The target is a type II toxin-antitoxin system RelE/ParE family toxin from Aurantiacibacter xanthus.

Target sequence: MLAKNVQLCDRGMRLIGRPLLLRMAEDADENLQDDLRAFAAEVETASWNSSKSLKRAFPEARIEGRRALVDLDERHCAVIIVDYERSVTVVEYAGLRAEYQTAAATAAKSGRRK

Starting binder sequence: VDVLDEEDEEFVDLIIKEYAYIIKIYEAFMKKVKKKGGSSKAKYLLKKFKWIAEKTINELDKGLERFQKRRLRRAKKKKQ

Predicted starting complex, target first:
């Protein structure tokens, strides 16, 4: 039986920050909940080694450096930070796309973000 | 809504490195146990390291949660 050892030696991408996805799911309708589950599953089984392979998984993702904005539906997105070398993905944001884009633009103008 | 600034990105990078380091150590130790045929002492040490790795990962998760709560407070303060 190798099931327990596989968890620590998983070959896929480690997804960090699931609490942000779960918080969003608590207030989401059934369709958005399904999109969130599919998103998390896709990331956790991913073998991304570059933004090119990420783009194959999420063709409409908006990528800036190691950051990717992935649309979940017409109004919602998840924003992740991907370390391809270490196979780790961190959730930065999950929620309304417009709210994230406004906040990111403000941070860039204020010099808090490069 | 709060977004990551440069200092926040450095913290996220630190968290990523710590996750990777813990997993790398556990995998290296697992390979040594496998090569030696898994004596009782080696199996015990592997079990203890697994527990430590899982506990440390849980603490990193808690650290990330506290970080996100701090970001939410920052966003609220800015609106006021």
């Amino acid at each position: 039986m190798l099931a327990k050892n596989v968890q620590l030696c998983d070959r896929g991408m480690r997804l960090i920050g699931r609490p942000l996805l779960l918080r969003m799911a608590e207030d989401a309708d059934e369709n958005l909940q399904d999109d969130l589950r599919a998103f998390a599953a896709e990331v956790e089984t991913a073998s991304w080694n570059s933004s090119k392979s990420l783009k194959r998984a999420f063709p409409e993702a908006r990528i800036e450096g190691r950051r990717a904005l992935v649309d979940l539906d017409e109004r919602h997105c998840a924003v992740i930070i991907v370390d391809y070398e270490r196979s780790v993905t961190v959730v930065e944001y999950a929620g309304l796309r417009a709210e994230y884009q406004t906040a990111a633009a403000t941070a860039a103008k204020s010099g808090r973000r490069k | 809504v709060d977004v990551l600034d440069e200092e926040d990105e450095e913290f996220v990078d630190l968290i990523i490195k710590e996750y990777a380091y813990i997993i790398k150590i556990y995998e290296a130790f697992m390979k040594k146990v496998k090569k030696k045929g898994g004596s009782s002492k080696a199996k015990y040490l592997l079990k203890k390291f697994k527990w430590i790795a899982e506990k440390t990962i849980n603490e990193l998760d808690k650290g990330l949660e506290r970080f996100q709560k701090r970001r939410l407070r920052r966003a609220k303060k800015k609106k006021q």

All structures and binding outcomes here were predicted by computer, not measured.

The first step applied D2S, V3I and L4F to the binder's N-terminal loop, and together they were predicted to favor binding. D2 had lacked a steady partner, whereas S2 hydrogen-bonded to the target's R67 and E92. I3 kept valine's contacts with target Y100 and A103, added A104, and took over the backbone hydrogen bond to E92 from position 4, while F4 lay against target I81 and E92. The pose shifted, and the backbone of binder V1 bonded to target E64 and Y100. The loop seemed better seated, though no single mutation could be credited. This design became the running best.

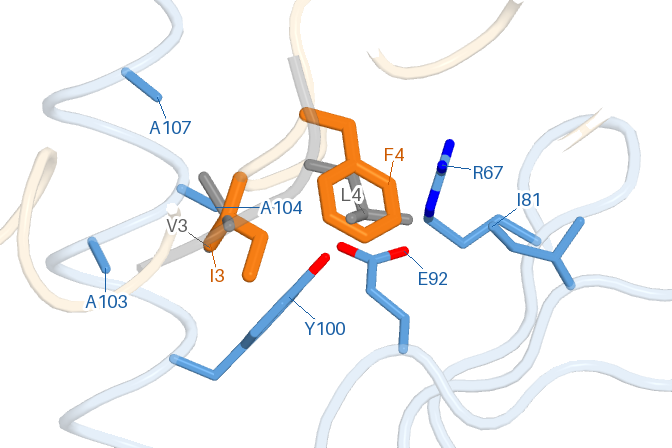
V3I and L4F near target I81, E92, Y100 and A104, with old side chains gray, new ones orange and target residues blue. Only one of the repeated predictions is pictured each time, with dashes for its possible hydrogen bonds; only those that persist from model to model count as bonds in the text.

The next change, E9F with K50R and I57K, decreased the binder's predicted affinity and was dropped. F9 touched target I81 but gave up glutamate's salt bridges to R66 and R67. R50 lost contact with target L8, and K57 exchanged contact with V6 for a hydrogen bond to the L15 backbone. Removing an acid from beside two arginines was a plausible cost.

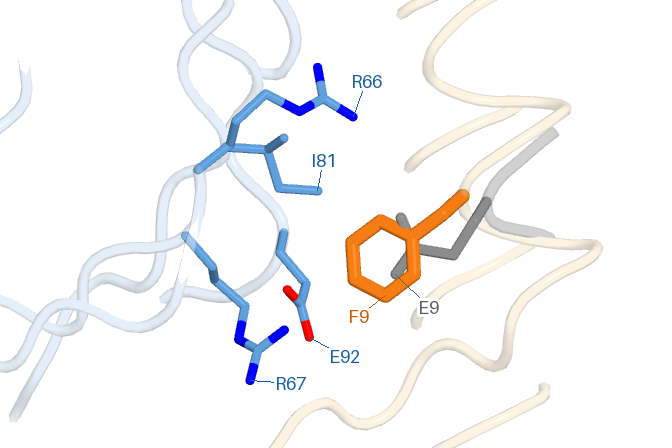
E9F beside target R66, R67, I81 and E92.

For I3R with E9D, the prediction was a steep decline from the running best, and the binder could not be placed reliably. Arginine put a charge where I3 had met the target's largely nonpolar Y100, A103 and A104, while the shorter aspartate may have reached R66 and R67 less well. Either could have been responsible.

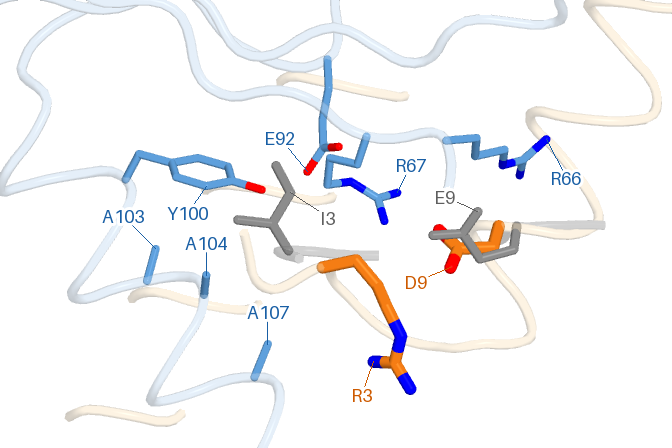
I3R and E9D laid onto the earlier pose, with target R66, R67, Y100, A103 and A104.

Applied to the running best, K17R, Y19F and E54R were roughly neutral for predicted binding and were not kept. R17 stayed against target R86, and F19 added M13 and V88 to tyrosine's contacts with target R14 and I16. R54 lost glutamate's hydrogen bond to the target's L8 backbone. Gains and losses may have cancelled, or these contacts may have mattered little.

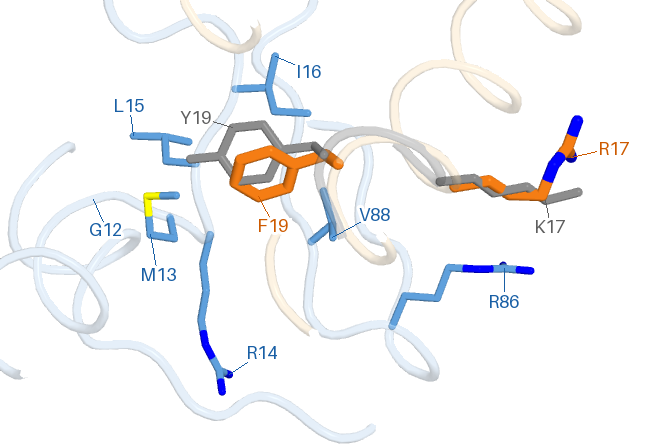
Y19F and K17R with target M13, R14, I16, R86 and V88.

Within the binder, I3F with Y19L lowered the expected affinity. F3 still touched target E92, Y100 and A103, but lost A104 and the backbone bond to E92, and binder S2 lost its own bond to E92. L19 traded target R14 for V88. The ring may have fitted the loop's site poorly, although the mutation at 19 could also have contributed. Neither was retained.

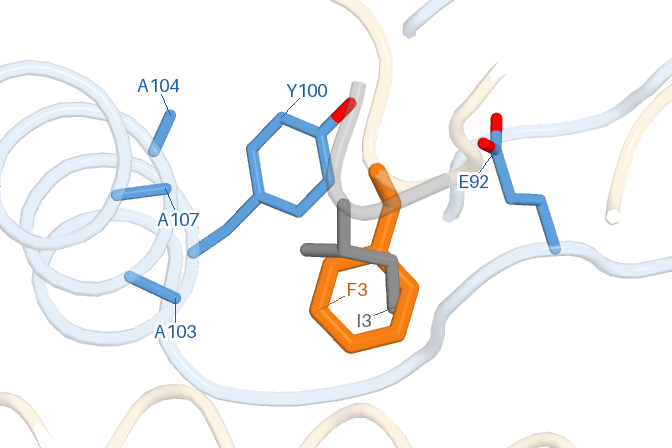
I3F against target E92, Y100, A103 and A104.

K50W alone brought a predicted decline from the running best. Tryptophan touched target V6 as well as lysine's partner L8, while binder E54 and N58 lost hydrogen bonds to the backbone there. Those bonds had also vanished in the neutral fourth step, so the contacts did not readily explain the result.

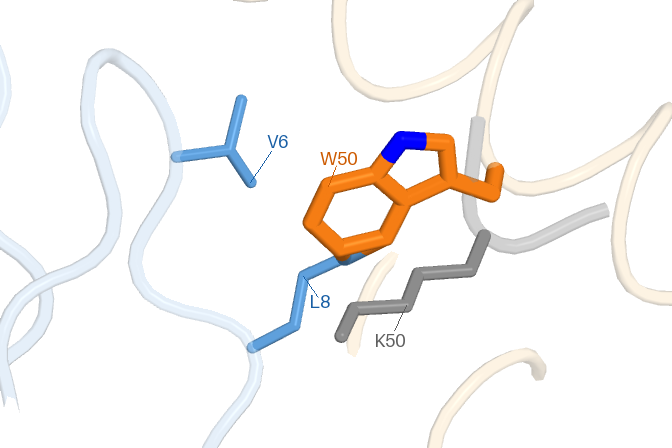
K50W beside target V6 and L8.

Applied to the running best, L64Y favored binding in the prediction. In the binder's second helix, leucine had only grazed target G17 and V90. Tyrosine rested against I16, G17 and V90 and hydrogen-bonded to the V91 backbone. Its ring apparently filled space that leucine had left, with a hydroxyl placed to meet the edge of a target strand. The mutation was carried forward.

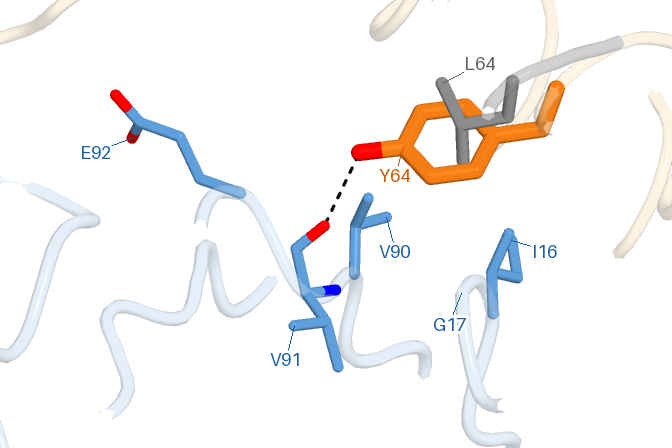
L64Y among target I16, G17, V90 and V91.

The combined V1L and E65D change increased the binder's modelled affinity. L1 preserved the backbone bonds to target E64 and Y100 but lost valine's contact with A104. D65, like glutamate, touched target P19 and formed a salt bridge with R23. These contacts offered no clear reason for the gain. Both mutations joined the running best.

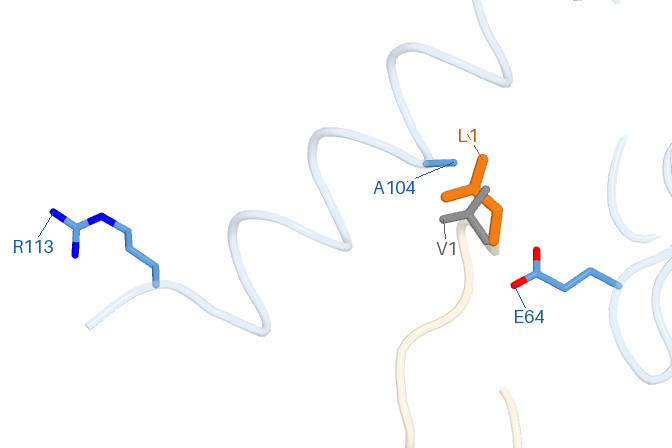
V1L with target E64, A104 and R113.

With F4E, predicted affinity fell far below that of the running best. Phenylalanine had covered target I81 and E92, whereas glutamate touched A107 and paired with R113. The loop rearranged, losing the L1 backbone bonds to target E64 and Y100 and the S2 bond to R67. A charge was probably ill suited between a hydrophobic residue and another acid, and the new salt bridge did not compensate.

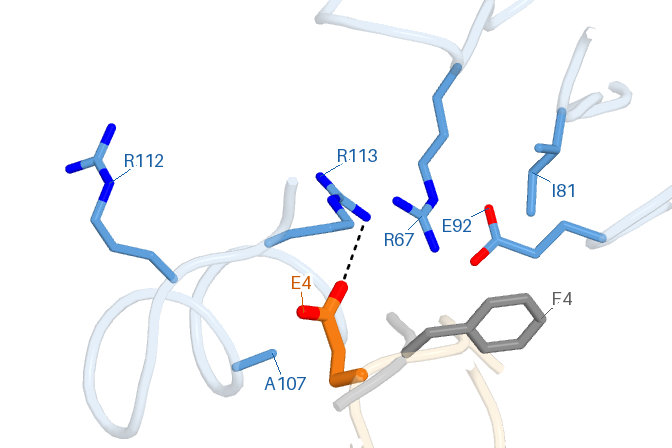
F4E with target I81, E92, A107 and R113.

Applied to the running best, D61Q was predicted to disfavor binding strongly, and no dependable complex emerged. D61 had made only glancing contact with target I16, so its contacts left the size of the effect unexplained. Aspartate was retained.

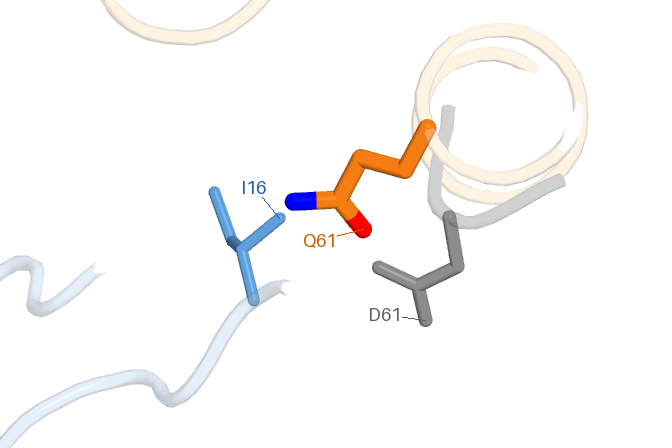
D61Q laid onto the earlier pose, beside target I16.

The S2Q and I16A pair decreased the binder's computed affinity. Q2 found no lasting partner where serine had bonded to target R67 and E92, and the backbone bonds from binder L1 and I3 disappeared too. In the first helix, binder I16 had spanned target D83, V88 and V90, but alanine reached only V88. Both the loosened loop and the reduced packing could have hurt.

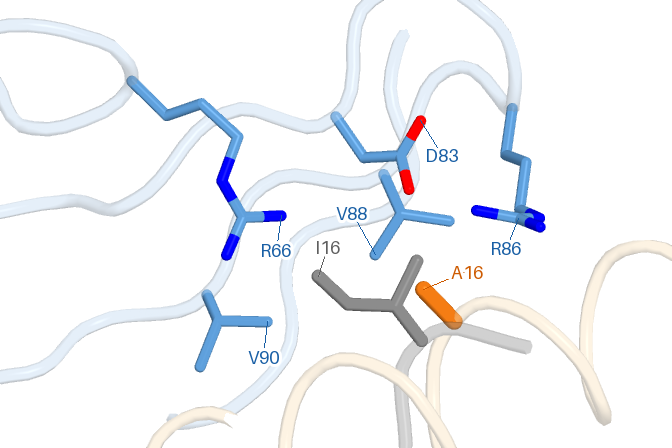
Binder mutation I16A facing target D83, R86, V88 and V90.

L1W with Y64L gave a large predicted decline from the running best. W1 spread over target R62, E64, R67, A68, L69 and Y100, though the backbone bond to Y100 was lost. Leucine at binder position 64 merely brushed target I16, G17 and V90 and lacked the bond to V91. Since this reversed an earlier gain, losing tyrosine probably contributed, and tryptophan's broad contact was no remedy.

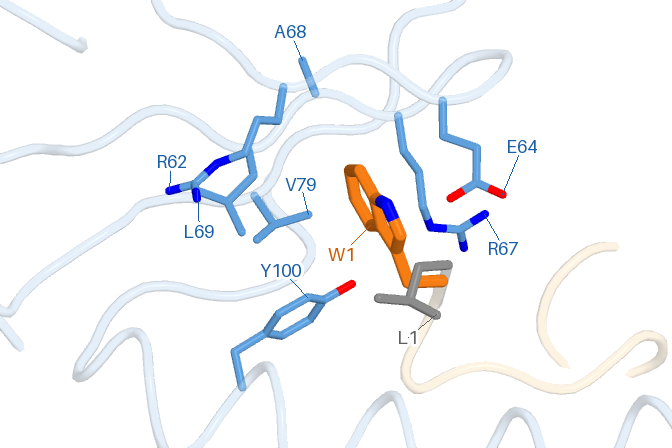
L1W among target R62, E64, R67, A68, L69 and Y100.

Applied together, I3M, V12D and Y64Q were predicted to disfavor binding heavily, leaving the binder's position uncertain. The mutations replaced the branched I3 with a flexible chain, introduced an acid where V12 had lightly met target R66, I81 and V90, and removed the ring of Y64. Their separate costs could not be resolved.

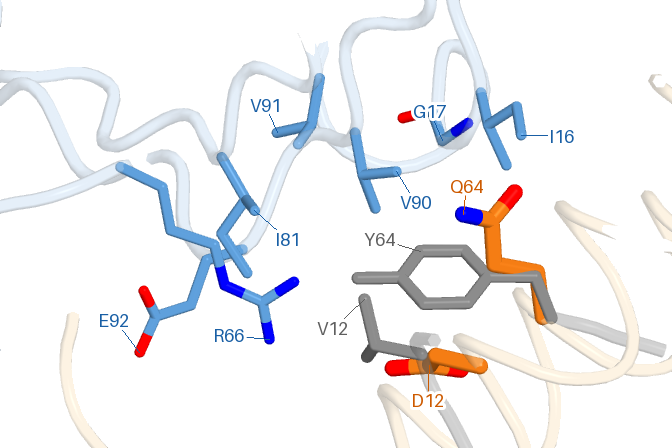
Y64Q and V12D laid onto the earlier pose, with target I16, G17, R66, I81, V90 and V91.

Within the binder, I15M, N58Q and K79L left predicted affinity about the same. M15 lost isoleucine's contact with target I16, Q58 gained one with target V6, and position 79 had no steady partner before or after. These looked like minor exchanges at the margins, and the running best stood.

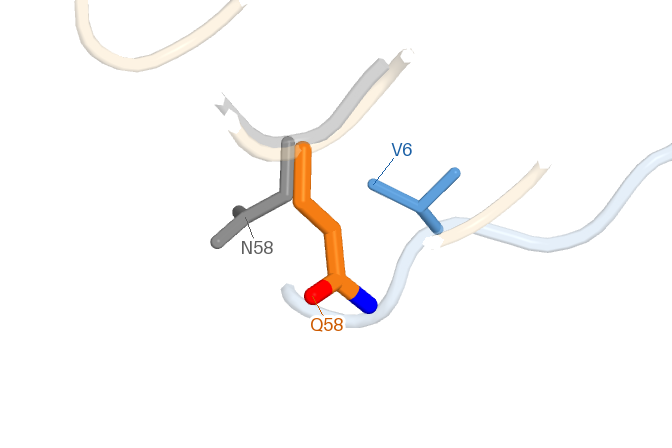
N58Q beside target V6.

For Y64I, the prediction was a sharp drop from the running best. Isoleucine touched target L20 and V90 but lost tyrosine's contacts with target I16 and G17 and its bond to V91. Binder Q68 also lost its bond to the target's E92 backbone. Taken with the leucine results, this suggested that hydrophobicity alone was insufficient here, and that tyrosine's reach, ring or hydroxyl mattered.

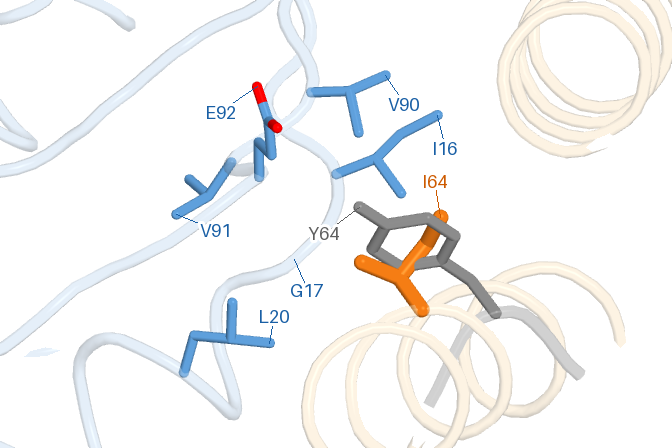
Y64I with target I16, G17, L20, V90 and V91.

Applied to the running best, F4R, K17Q and D65W strongly disfavored predicted binding, with no trustworthy arrangement of the complex. Position 4 again received a charge beside target I81, and W65 could not reproduce aspartate's salt bridge to target R23. K17 had scarcely met target R86, making it a less likely cause, though none of the mutations was tested alone.

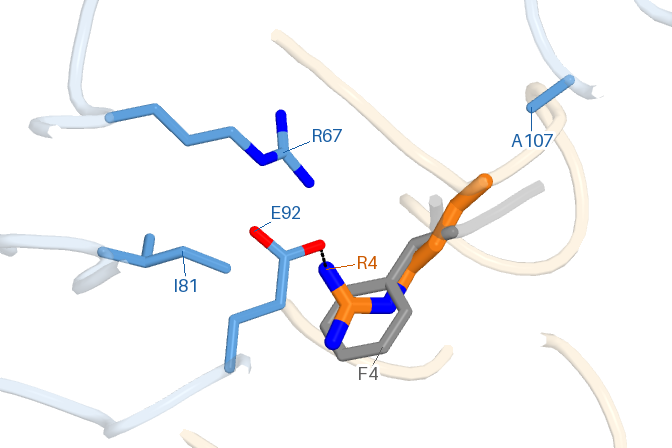
F4R with target R67, I81, E92 and A107.

The best design overall carried V1L, D2S, V3I, L4F, L64Y and E65D. It had a confidently modelled interface and far better predicted binding than the starting binder.

Final binder sequence: LSIFDEEDEEFVDLIIKEYAYIIKIYEAFMKKVKKKGGSSKAKYLLKKFKWIAEKTINELDKGYDRFQKRRLRRAKKKKQ

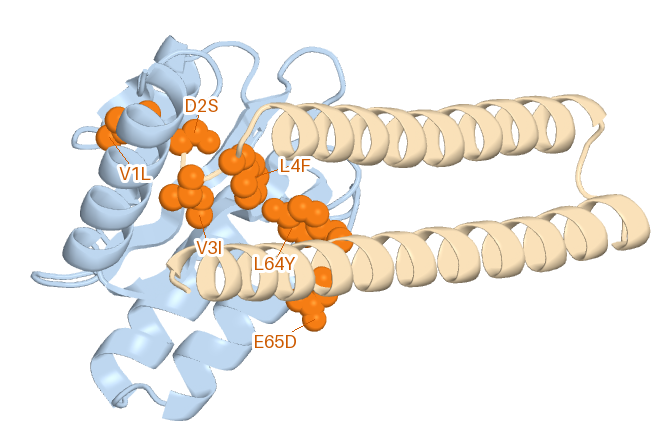
The final complex, with the target pale blue, the binder pale orange and side chains that differ from the start as orange spheres.

For this target, the predictions favored a binder whose N-terminal loop made backbone bonds to target E64, E92 and Y100. That loop did best with a small hydrogen-bonding serine at 2, a branched isoleucine at 3 against target Y100, A103 and A104, and phenylalanine at 4 over target I81. The other main anchor was tyrosine at binder position 64, covering target I16, G17 and V90 and bonding to V91. Single mutations supported the choices at 4 and 64 directly. Evidence from combined mutations also favored glutamate at 9 for target R66 and R67, a sizeable hydrophobic side chain at 16 for V88 and V90, and an acid at 65 for R23.

The predictions argued against charges at binder positions 3 and 4, aliphatic replacements for Y64, tryptophan at 50 and glutamine in place of D61. Extra bulk and new contacts did not by themselves improve predicted binding, especially when the hydrogen bonds of the loop or of Y64 were lost.